The target is a phage protein from Neisseria, and the sequence used here may represent a single domain of it. Its binding site is a largely helical surface, rich in acidic residues, together with an adjoining loop. All structures and binding effects described here are computational predictions, not experimental observations.

Target sequence: MKINTNFDRSFLDALLYLKDNIENNFDANIISYISMKILNKYSSNFNEESRDIIMNLIAMDMGEEFKLSKDECLNLTKNLFDIVNKDD

Starting antibody Fv: VH: EVQLLESGGGVVQPGGSLRLSCAASGFSIRYKFFNWVRQAPGRGLEWVSAIRGFVSRTYYADSVKGRFTISRDNSKNTLYLQMNSLRAEDTAVYYCAKDTLFHRVSFGRFYFAYWGQGTLVTVSS VL: DIVMTQSPLSLPVTPGEPASISCRSSQSLLNRNGLQLLDWYLQKPGQSPQLLIYLASYRASGVPDRFSGSGSGTDFTLKISRVEAEDVGVYYCMQSKHLPYTFGQGTRLEIK

Predicted starting complex, target first:
Amino acid sequence: MKINTNFDRSFLDALLYLKDNIENNFDANIISYISMKILNKYSSNFNEESRDIIMNLIAMDMGEEFKLSKDECLNLTKNLFDIVNKDD
Amino acid sequence: EVQLLESGGGVVQPGGSLRLSCAASGFSIRYKFFNWVRQAPGRGLEWVSAIRGFVSRTYYADSVKGRFTISRDNSKNTLYLQMNSLRAEDTAVYYCAKDTLFHRVSFGRFYFAYWGQGTLVTVSS
Amino acid sequence: DIVMTQSPLSLPVTPGEPASISCRSSQSLLNRNGLQLLDWYLQKPGQSPQLLIYLASYRASGVPDRFSGSGSGTDFTLKISRVEAEDVGVYYCMQSKHLPYTFGQGTRLEIK
């Protein structure tokens, strides 16, 4: 089945992979790495707000002031999904 | 264009209070990391405080801890520094700065640090 | 706190000559990702500081290629291959590895 939607399905699958790693494989280095690979591959899918969000996840391995808890990462990811899922 | 504009400086007696503002335009502050840096007349730069967007975490230099409070108002796209119990050694130009805490990682890009023009705080009898 | 030490503190230079500024940190600025968390700022007379070099060796946008940064760990150098009149001001190194972020004392570059 081919779905013609307003969303890039490959991009959505990448974000779900990120969310799964936050939930089940939470490590600042892993989450930072996955987040950077997503931004690099899907840079055209990001707007200012979604780029700001992913940059917070990328920065997690930069020092103690940049670290986020699992719950904080999940909240950022929820906001990211809200942006991606809006059908305007 | 990206701009930061500080305001709220002035002359105050020791023990007094001031609130500095940093109005941002051309971008949203909601998820960004911001700093206050000060420079006493004829002196070098001293980091004062930082605030992390979204999670509302705040950080302070020991010299101001307990007296200064950094905050933000996303609806006004503005950062604040509430300065209480001011001392003569707090006399300085106060700058707000964006992204001085983000550095490049091997695969990503970070934006340049932007500095406002500064606002002068003078604490004198 | 990481102590940042600059030398020289005063640097008179003849126009067209090279200049070199040293910055030393009390502990390594290398992070686990291989990045050197050392930046250089220039404050021209009467102006706000501006970012010159980040991550020890990368020039900020709009910075002329006569400026270069090098070094690793605890020892860093800023070089100007040929000083111009517009380069006068105070140069600061800053570490961003650990809070509180700390600056060197500044190096005042002047044309003699």

Residues are numbered sequentially along each chain, without an antibody numbering scheme. Binder residues are marked heavy or light. Each mutant is compared with the parent, the best design up to that point, and its replacements are carried forward only if it improves on that parent.

With heavy Thr100 changed to Gly, the binder is predicted to outperform the starting design, and this mutant becomes the parent. Neither residue makes a steady contact with the target, and heavy Phe33 loses its packing against target Glu65, so the contacts do not explain the gain. Glycine may let CDR-H3 adopt a more suitable backbone shape.

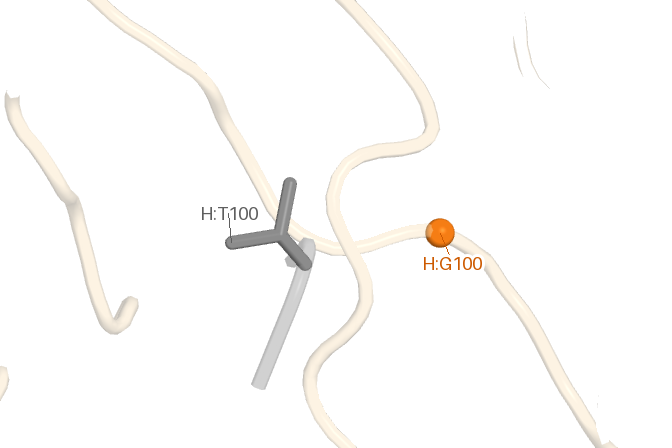
Heavy Thr100 to Gly, with the parent superposed on the mutant and no target residue near enough to draw; close-ups show old side chains in gray, new ones in orange and target residues in blue. Throughout, dashed lines are the polar contacts of just the one model drawn; a bond that most other predictions lack is treated as absent in the text.

When heavy Phe54 to Leu is modeled, the complex is strongly destabilized. The CDR-H2 phenylalanine lies against target Asn75 and Leu76, whereas leucine reaches only Leu76. Heavy Phe107 also loses contact with target Met36. A broad ring probably covers this helical patch better than a smaller aliphatic group.

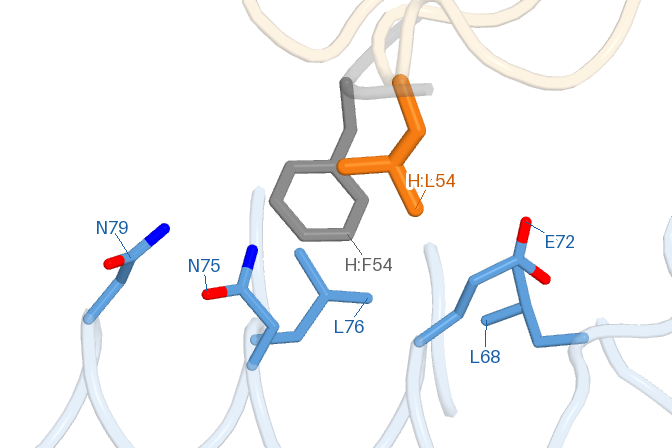
Heavy Phe54 to Leu, near target Asn75 and Leu76.

Light Asn33 to Lys likely favors complex formation, and it is carried forward. In the parent, this CDR-L1 asparagine only grazes target Asp61 and Met62. Lysine packs against them, forms a salt bridge with Asp61 and hydrogen-bonds to target Ser32. Its reach and positive charge appear well matched to the acidic loop. Heavy Phe33 also regains target Glu65, and heavy Arg52 adds a hydrogen bond to the backbone of target Lys67.

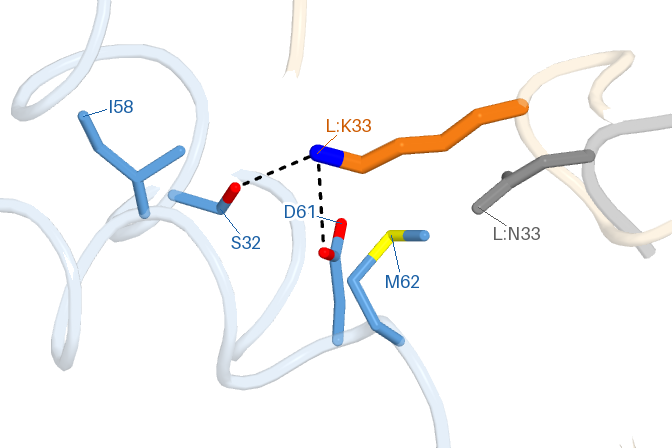
Light Asn33 to Lys, near target Ser32, Asp61 and Met62.

When heavy Phe54 to Val and heavy Leu101 to Tyr are introduced together, predicted affinity falls. Valine touches target Asn56 and Leu76 but gives up Asn75. In CDR-H3, tyrosine trades the leucine's packing on target Ala59 and Phe66 for packing on Met55 and a hydrogen bond to Asp52. Loss of the ring at heavy position 54 is a plausible cause, given the leucine mutant there, but the effects are not separated.

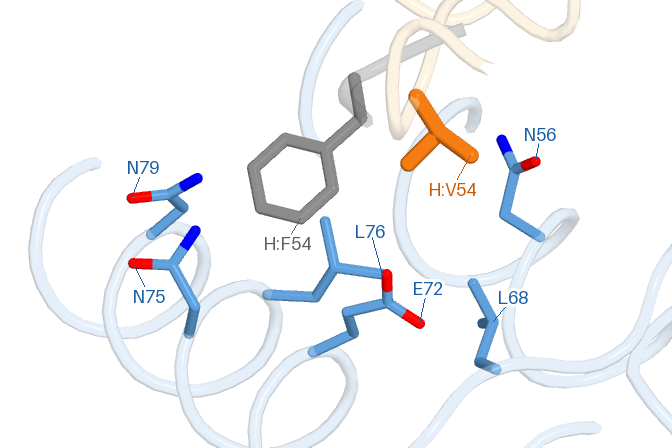
Heavy Phe54 to Val, near target Asn56, Asn75 and Leu76.

With heavy Val105 to Glu and heavy Ser106 to Thr in place, the binder is expected to roughly match the parent. The serine only brushes target Met36, and the valine and both new residues have no lasting target contact. This stretch of CDR-H3 seems peripheral.

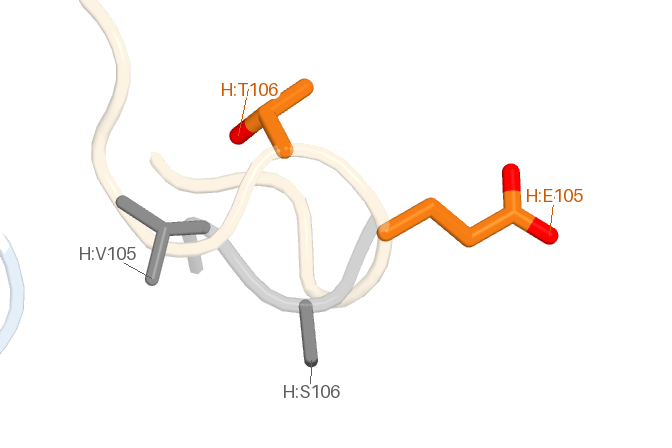
Heavy Val105 to Glu and heavy Ser106 to Thr, with the parent superposed and no target residue in range.

Modeling heavy Tyr31 to Val greatly destabilizes the complex. This CDR-H1 tyrosine packs against target Glu49, Asp52, Ile53 and Leu76, hydrogen-bonds to Glu49 and Asn79, and makes a backbone hydrogen bond with Asn56. Valine retains only the packing on Asp52 and Ile53. The pose shifts, and although some new contacts form, hydrogen bonds from heavy Arg52 to target Lys67 and from light Tyr101 to target Glu65 are lost. The tyrosine probably anchors the binder by combining a large nonpolar face with a polar tip.

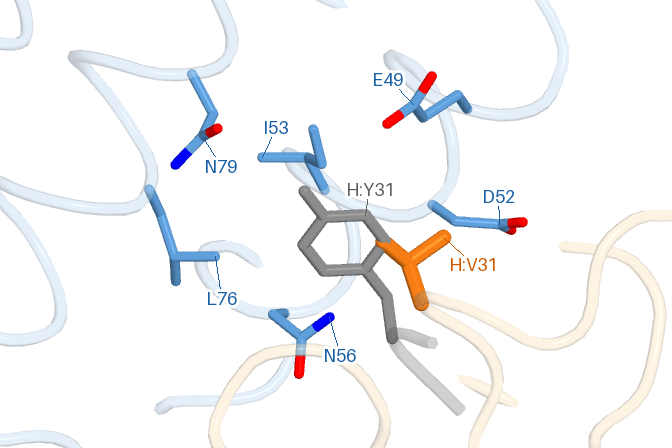
Heavy Tyr31 to Val, among target Glu49, Asp52, Ile53, Asn56, Leu76 and Asn79.

Light Lys33 to Tyr likely disfavors complex formation. Tyrosine still packs against target Asp61 and hydrogen-bonds to it, but the salt bridge and the contacts with Ser32 and Met62 disappear. A new hydrogen bond from light Arg32 to target Asn29 apparently does not compensate. Together with the original asparagine, this suggests that a neutral polar group serves less well here than a positive charge.

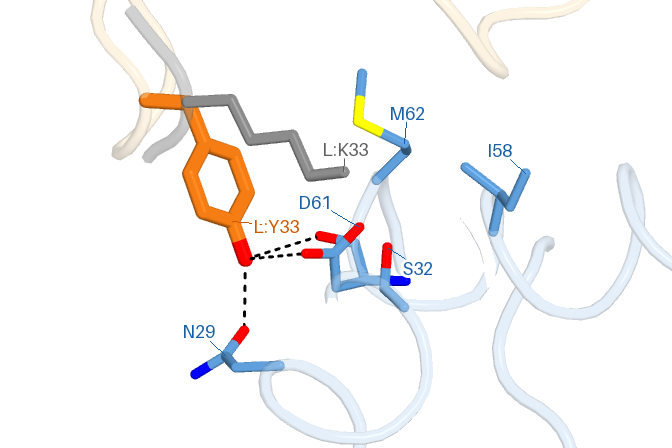
Light Lys33 to Tyr, near target Asn29, Ser32, Asp61 and Met62.

When heavy Arg104 is replaced by Asn, predicted affinity holds. The arginine's hydrogen bond to target Asn40 is lost, while heavy Arg109 gains packing and a hydrogen bond to the backbone of target Met62. The lost bond may be worth little, or the new contacts may offset it.

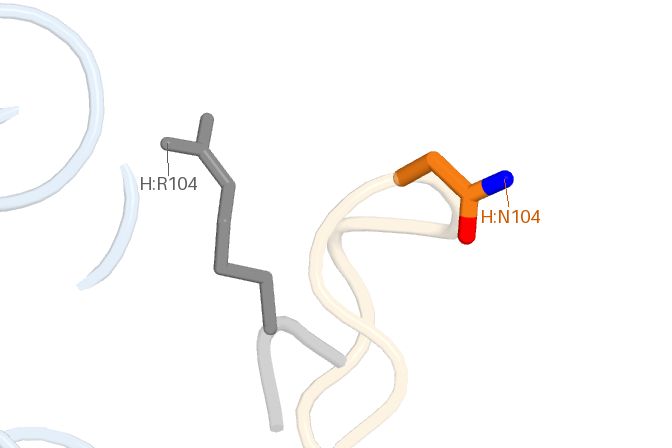
Heavy Arg104 to Asn, with the parent superposed and no target residue in range.

With heavy Arg57 to Asn in place, the binder is predicted to underperform the parent. The CDR-H2 arginine forms a salt bridge with target Glu72 and a hydrogen bond to the backbone of Lys67. Asparagine makes only marginal contact with Glu72, and is presumably too short, as well as lacking the charge, to do the same work.

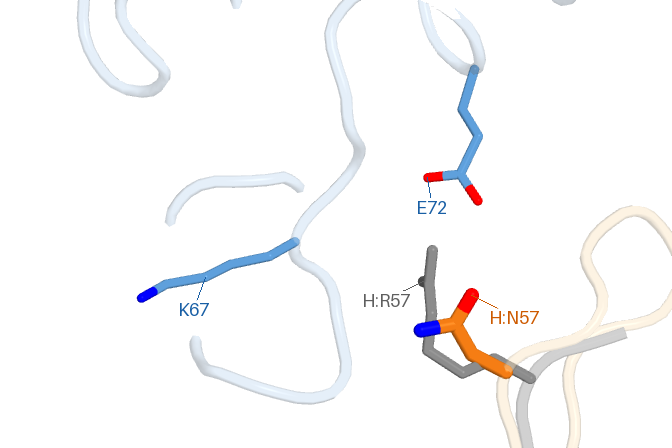
Heavy Arg57 to Asn, near target Lys67 and Glu72.

When heavy Lys32 to Arg is modeled, the stability of the complex is essentially unaffected. Arginine keeps the salt bridge to target Asp52, packs against that residue and also pairs with Glu48. The added contacts bring no clear benefit, so either basic residue seems adequate.

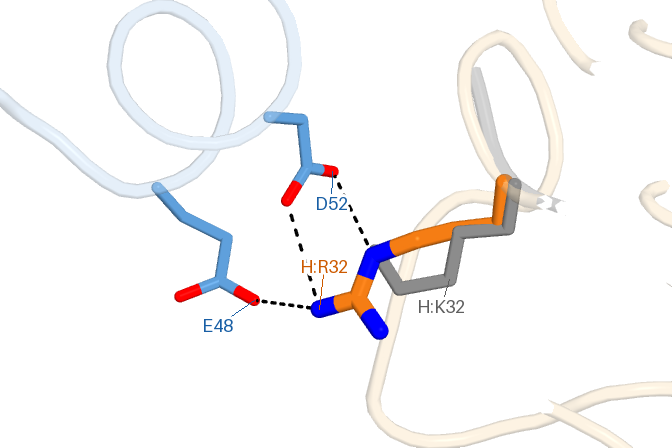
Heavy Lys32 to Arg, near target Glu48 and Asp52.

Heavy Phe102 to Tyr likely leaves complex formation about the same. Either ring packs against target Met55, and the added hydroxyl finds no partner on the target. Heavy Val105 gains contact with target Met36, with no evident effect.

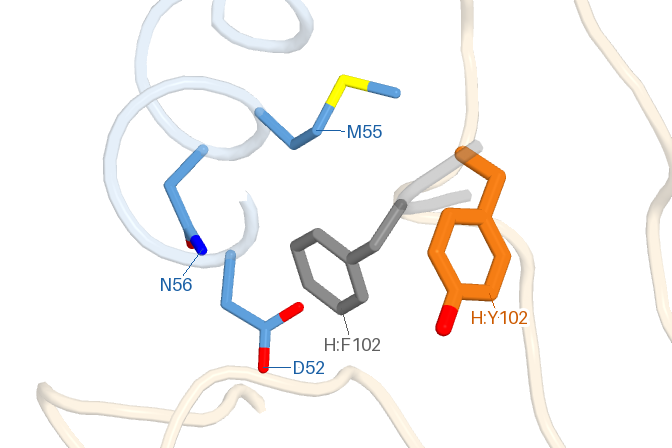
Heavy Phe102 to Tyr, near target Asp52, Met55 and Asn56.

When heavy Arg57 to Asp and light Tyr101 to Thr are combined, predicted affinity falls sharply. Aspartate forfeits the arginine's bonds to target Lys67 and Glu72 and places a negative charge beside Glu72. In CDR-L3, threonine loses the tyrosine's packing and hydrogen bond with target Glu65. The penalty exceeds that of asparagine at heavy position 57, which could reflect charge repulsion, the missing tyrosine or both.

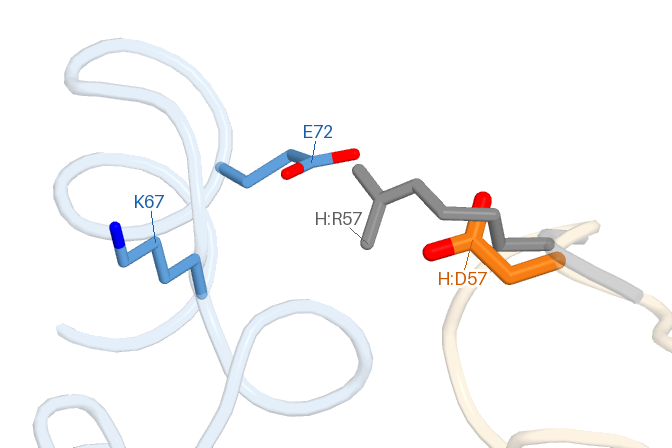
Heavy Arg57 to Asp, near target Lys67 and Glu72.

With heavy Val105 to Glu and heavy Phe110 to Tyr in place, the binder is computed to be on a par with the parent. Heavy position 105 again stays clear of the target, and tyrosine loses the phenylalanine's packing on target Met62. Heavy Arg109 picks up Met62 and heavy Arg104 packs against target Asn40, which may balance the loss.

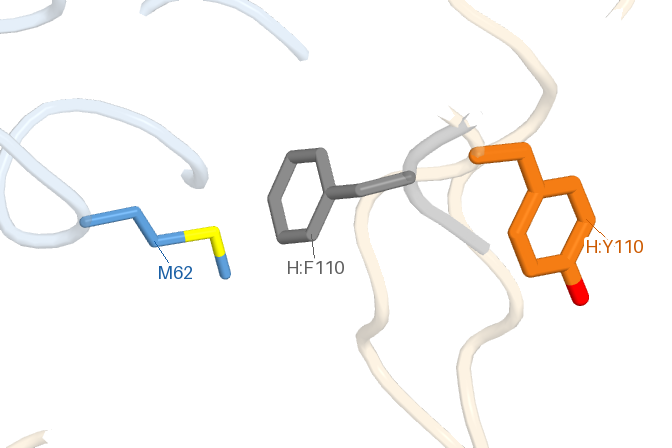
Heavy Phe110 to Tyr, near target Met62.

Modeling heavy Leu101 to Val leaves the complex about as stable as before. Valine gives up the packing on target Ala59 and Phe66 and only skims Met55, while heavy Arg109 gains contact with target Met62. The leucine's contacts therefore appear dispensable.

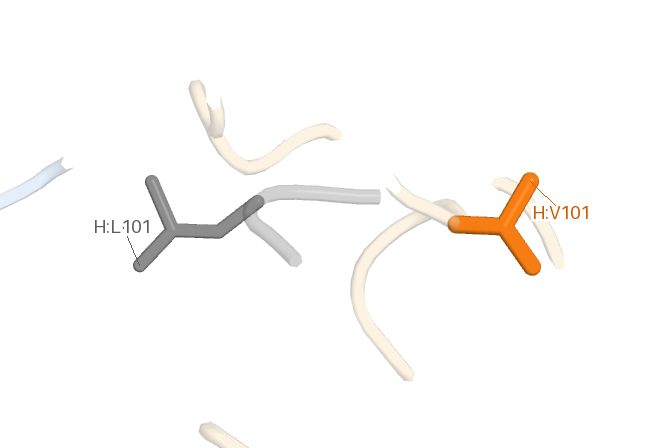
Heavy Leu101 to Val, with the parent superposed and no target residue in range.

Heavy Arg52 to Asn likely disfavors complex formation by a wide margin. This CDR-H2 arginine hydrogen-bonds to target Asn56 and to the backbone of Glu65, Phe66 and Lys67, and it packs against Phe66 and Leu68. Asparagine keeps only the bond to Glu65. The long side chain and guanidinium group seem to tie the target's loop to the neighboring helix in a way that a short amide cannot.

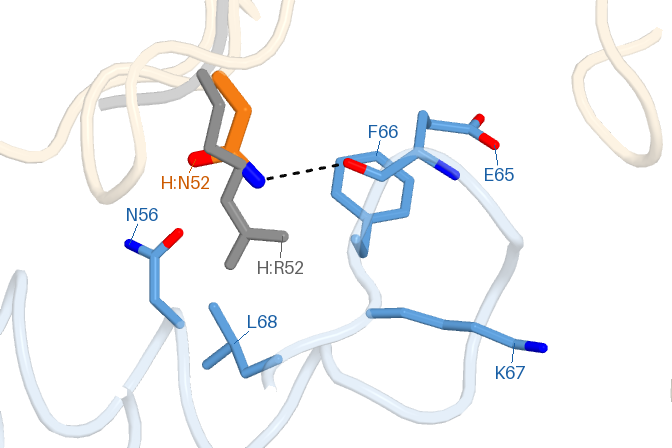
Heavy Arg52 to Asn, among target Asn56, Glu65, Phe66, Lys67 and Leu68.

When heavy Leu101 to Glu and light Leu99 to Phe enter the binder together, predicted affinity drops. Glutamate loses target Ala59 and Phe66 and finds no other stable partner. Phenylalanine packs against target Glu65 as the leucine does, but light Tyr101 no longer packs there. Since valine gives up the same contacts at heavy position 101 without penalty, the cost may lie in the added negative charge or in crowding around Glu65; this mutant cannot distinguish them.

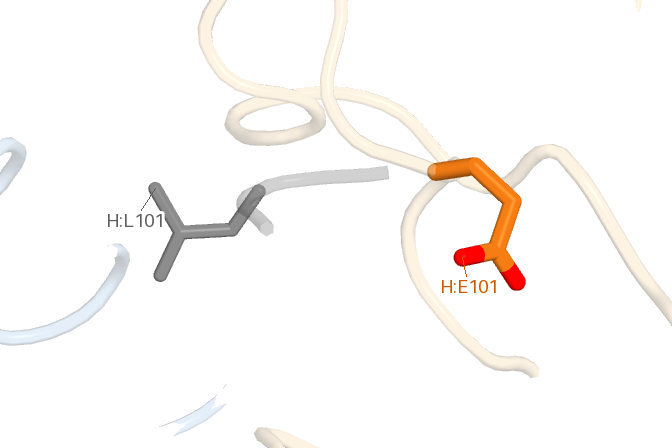
Heavy Leu101 to Glu, with the parent superposed and no target residue in range.

With heavy Leu101 to Tyr and heavy Val105 to Glu in place, the binder is predicted to outperform the parent, and both replacements are carried forward. Tyrosine packs against target Met55 instead of Ala59 and Phe66, while glutamate has no steady target contact. Heavy His103 gains packing on target Leu39, and heavy Phe33 loses target Glu65. The glutamate appears in earlier neutral mutants, which hints that the tyrosine contributes, with its benefit perhaps masked earlier by valine at heavy position 54. Neither replacement is tested alone, however, so the gain belongs to the pair.

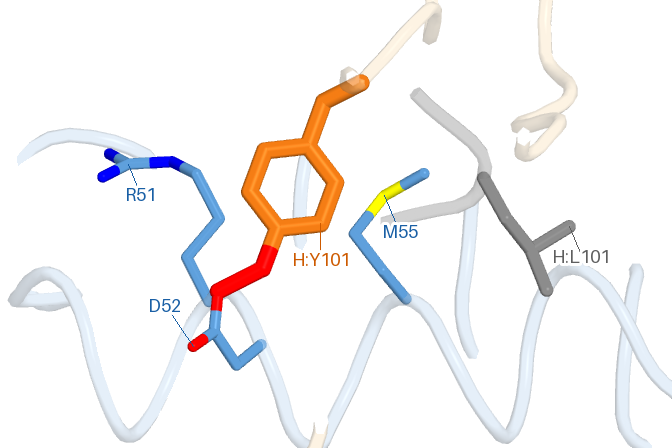
Heavy Leu101 to Tyr, with the parent superposed, near target Arg51, Asp52 and Met55.

When heavy Arg30 to Asn is modeled, the complex is destabilized. The CDR-H1 arginine forms a salt bridge with target Glu49, whereas asparagine has no persistent contact. Heavy Tyr111 gains a hydrogen bond to target Glu65, but this apparently does not make up for the lost charge pair.

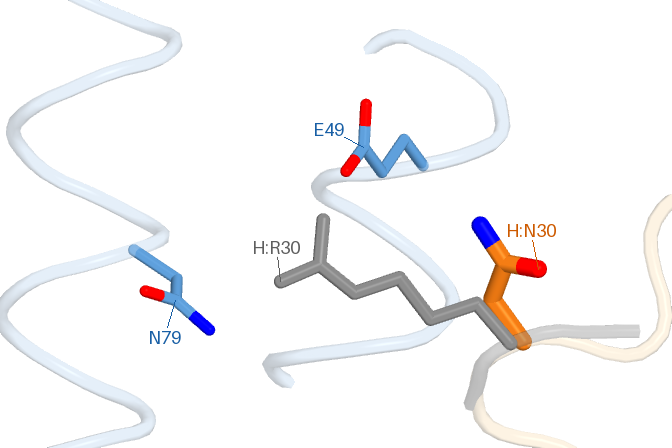
Heavy Arg30 to Asn, near target Glu49 and Asn79.

The best design overall carries heavy Thr100 to Gly, heavy Leu101 to Tyr, heavy Val105 to Glu and light Asn33 to Lys. It is predicted to bind far better than the starting design, and its interface is modeled with confidence.

Final Fv: VH: EVQLLESGGGVVQPGGSLRLSCAASGFSIRYKFFNWVRQAPGRGLEWVSAIRGFVSRTYYADSVKGRFTISRDNSKNTLYLQMNSLRAEDTAVYYCAKDGYFHRESFGRFYFAYWGQGTLVTVSS VL: DIVMTQSPLSLPVTPGEPASISCRSSQSLLNRKGLQLLDWYLQKPGQSPQLLIYLASYRASGVPDRFSGSGSGTDFTLKISRVEAEDVGVYYCMQSKHLPYTFGQGTRLEIK

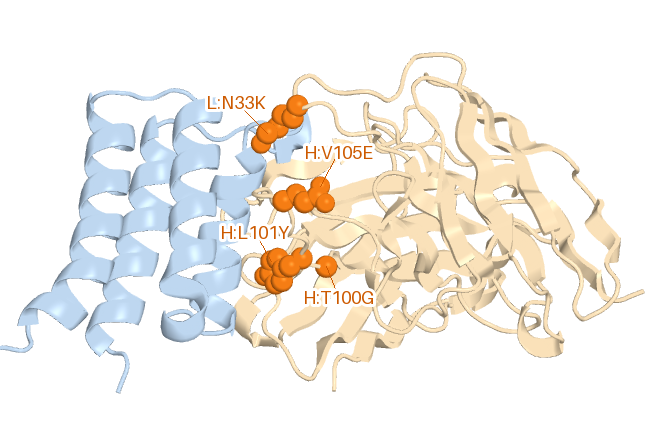
The final complex, with the target in pale blue, the binder in pale orange and side chains that differ from the start as orange spheres.

For this target, the predictions favor a binder that meets the acidic surface with long, basic side chains: heavy Arg30 at target Glu49, Lys or Arg at heavy position 32 at target Asp52, heavy Arg57 at target Glu72, and light Lys33 at target Asp61. The interface depends most clearly on heavy Arg52, which grips the backbone of the target loop, and on the aromatic rings of heavy Tyr31 and Phe54 around target Leu76. Light Tyr101 is probably worth keeping against target Glu65, although it is changed only in combination. In CDR-H3, the models favor heavy Gly100 and the pairing of heavy Tyr101, against target Met55, with heavy Glu105, while heavy positions 104 to 106 tolerate the replacements tried. They argue against shrinking the aromatic anchors, exchanging the main basic residues for neutral ones, or placing an acid beside target Glu72.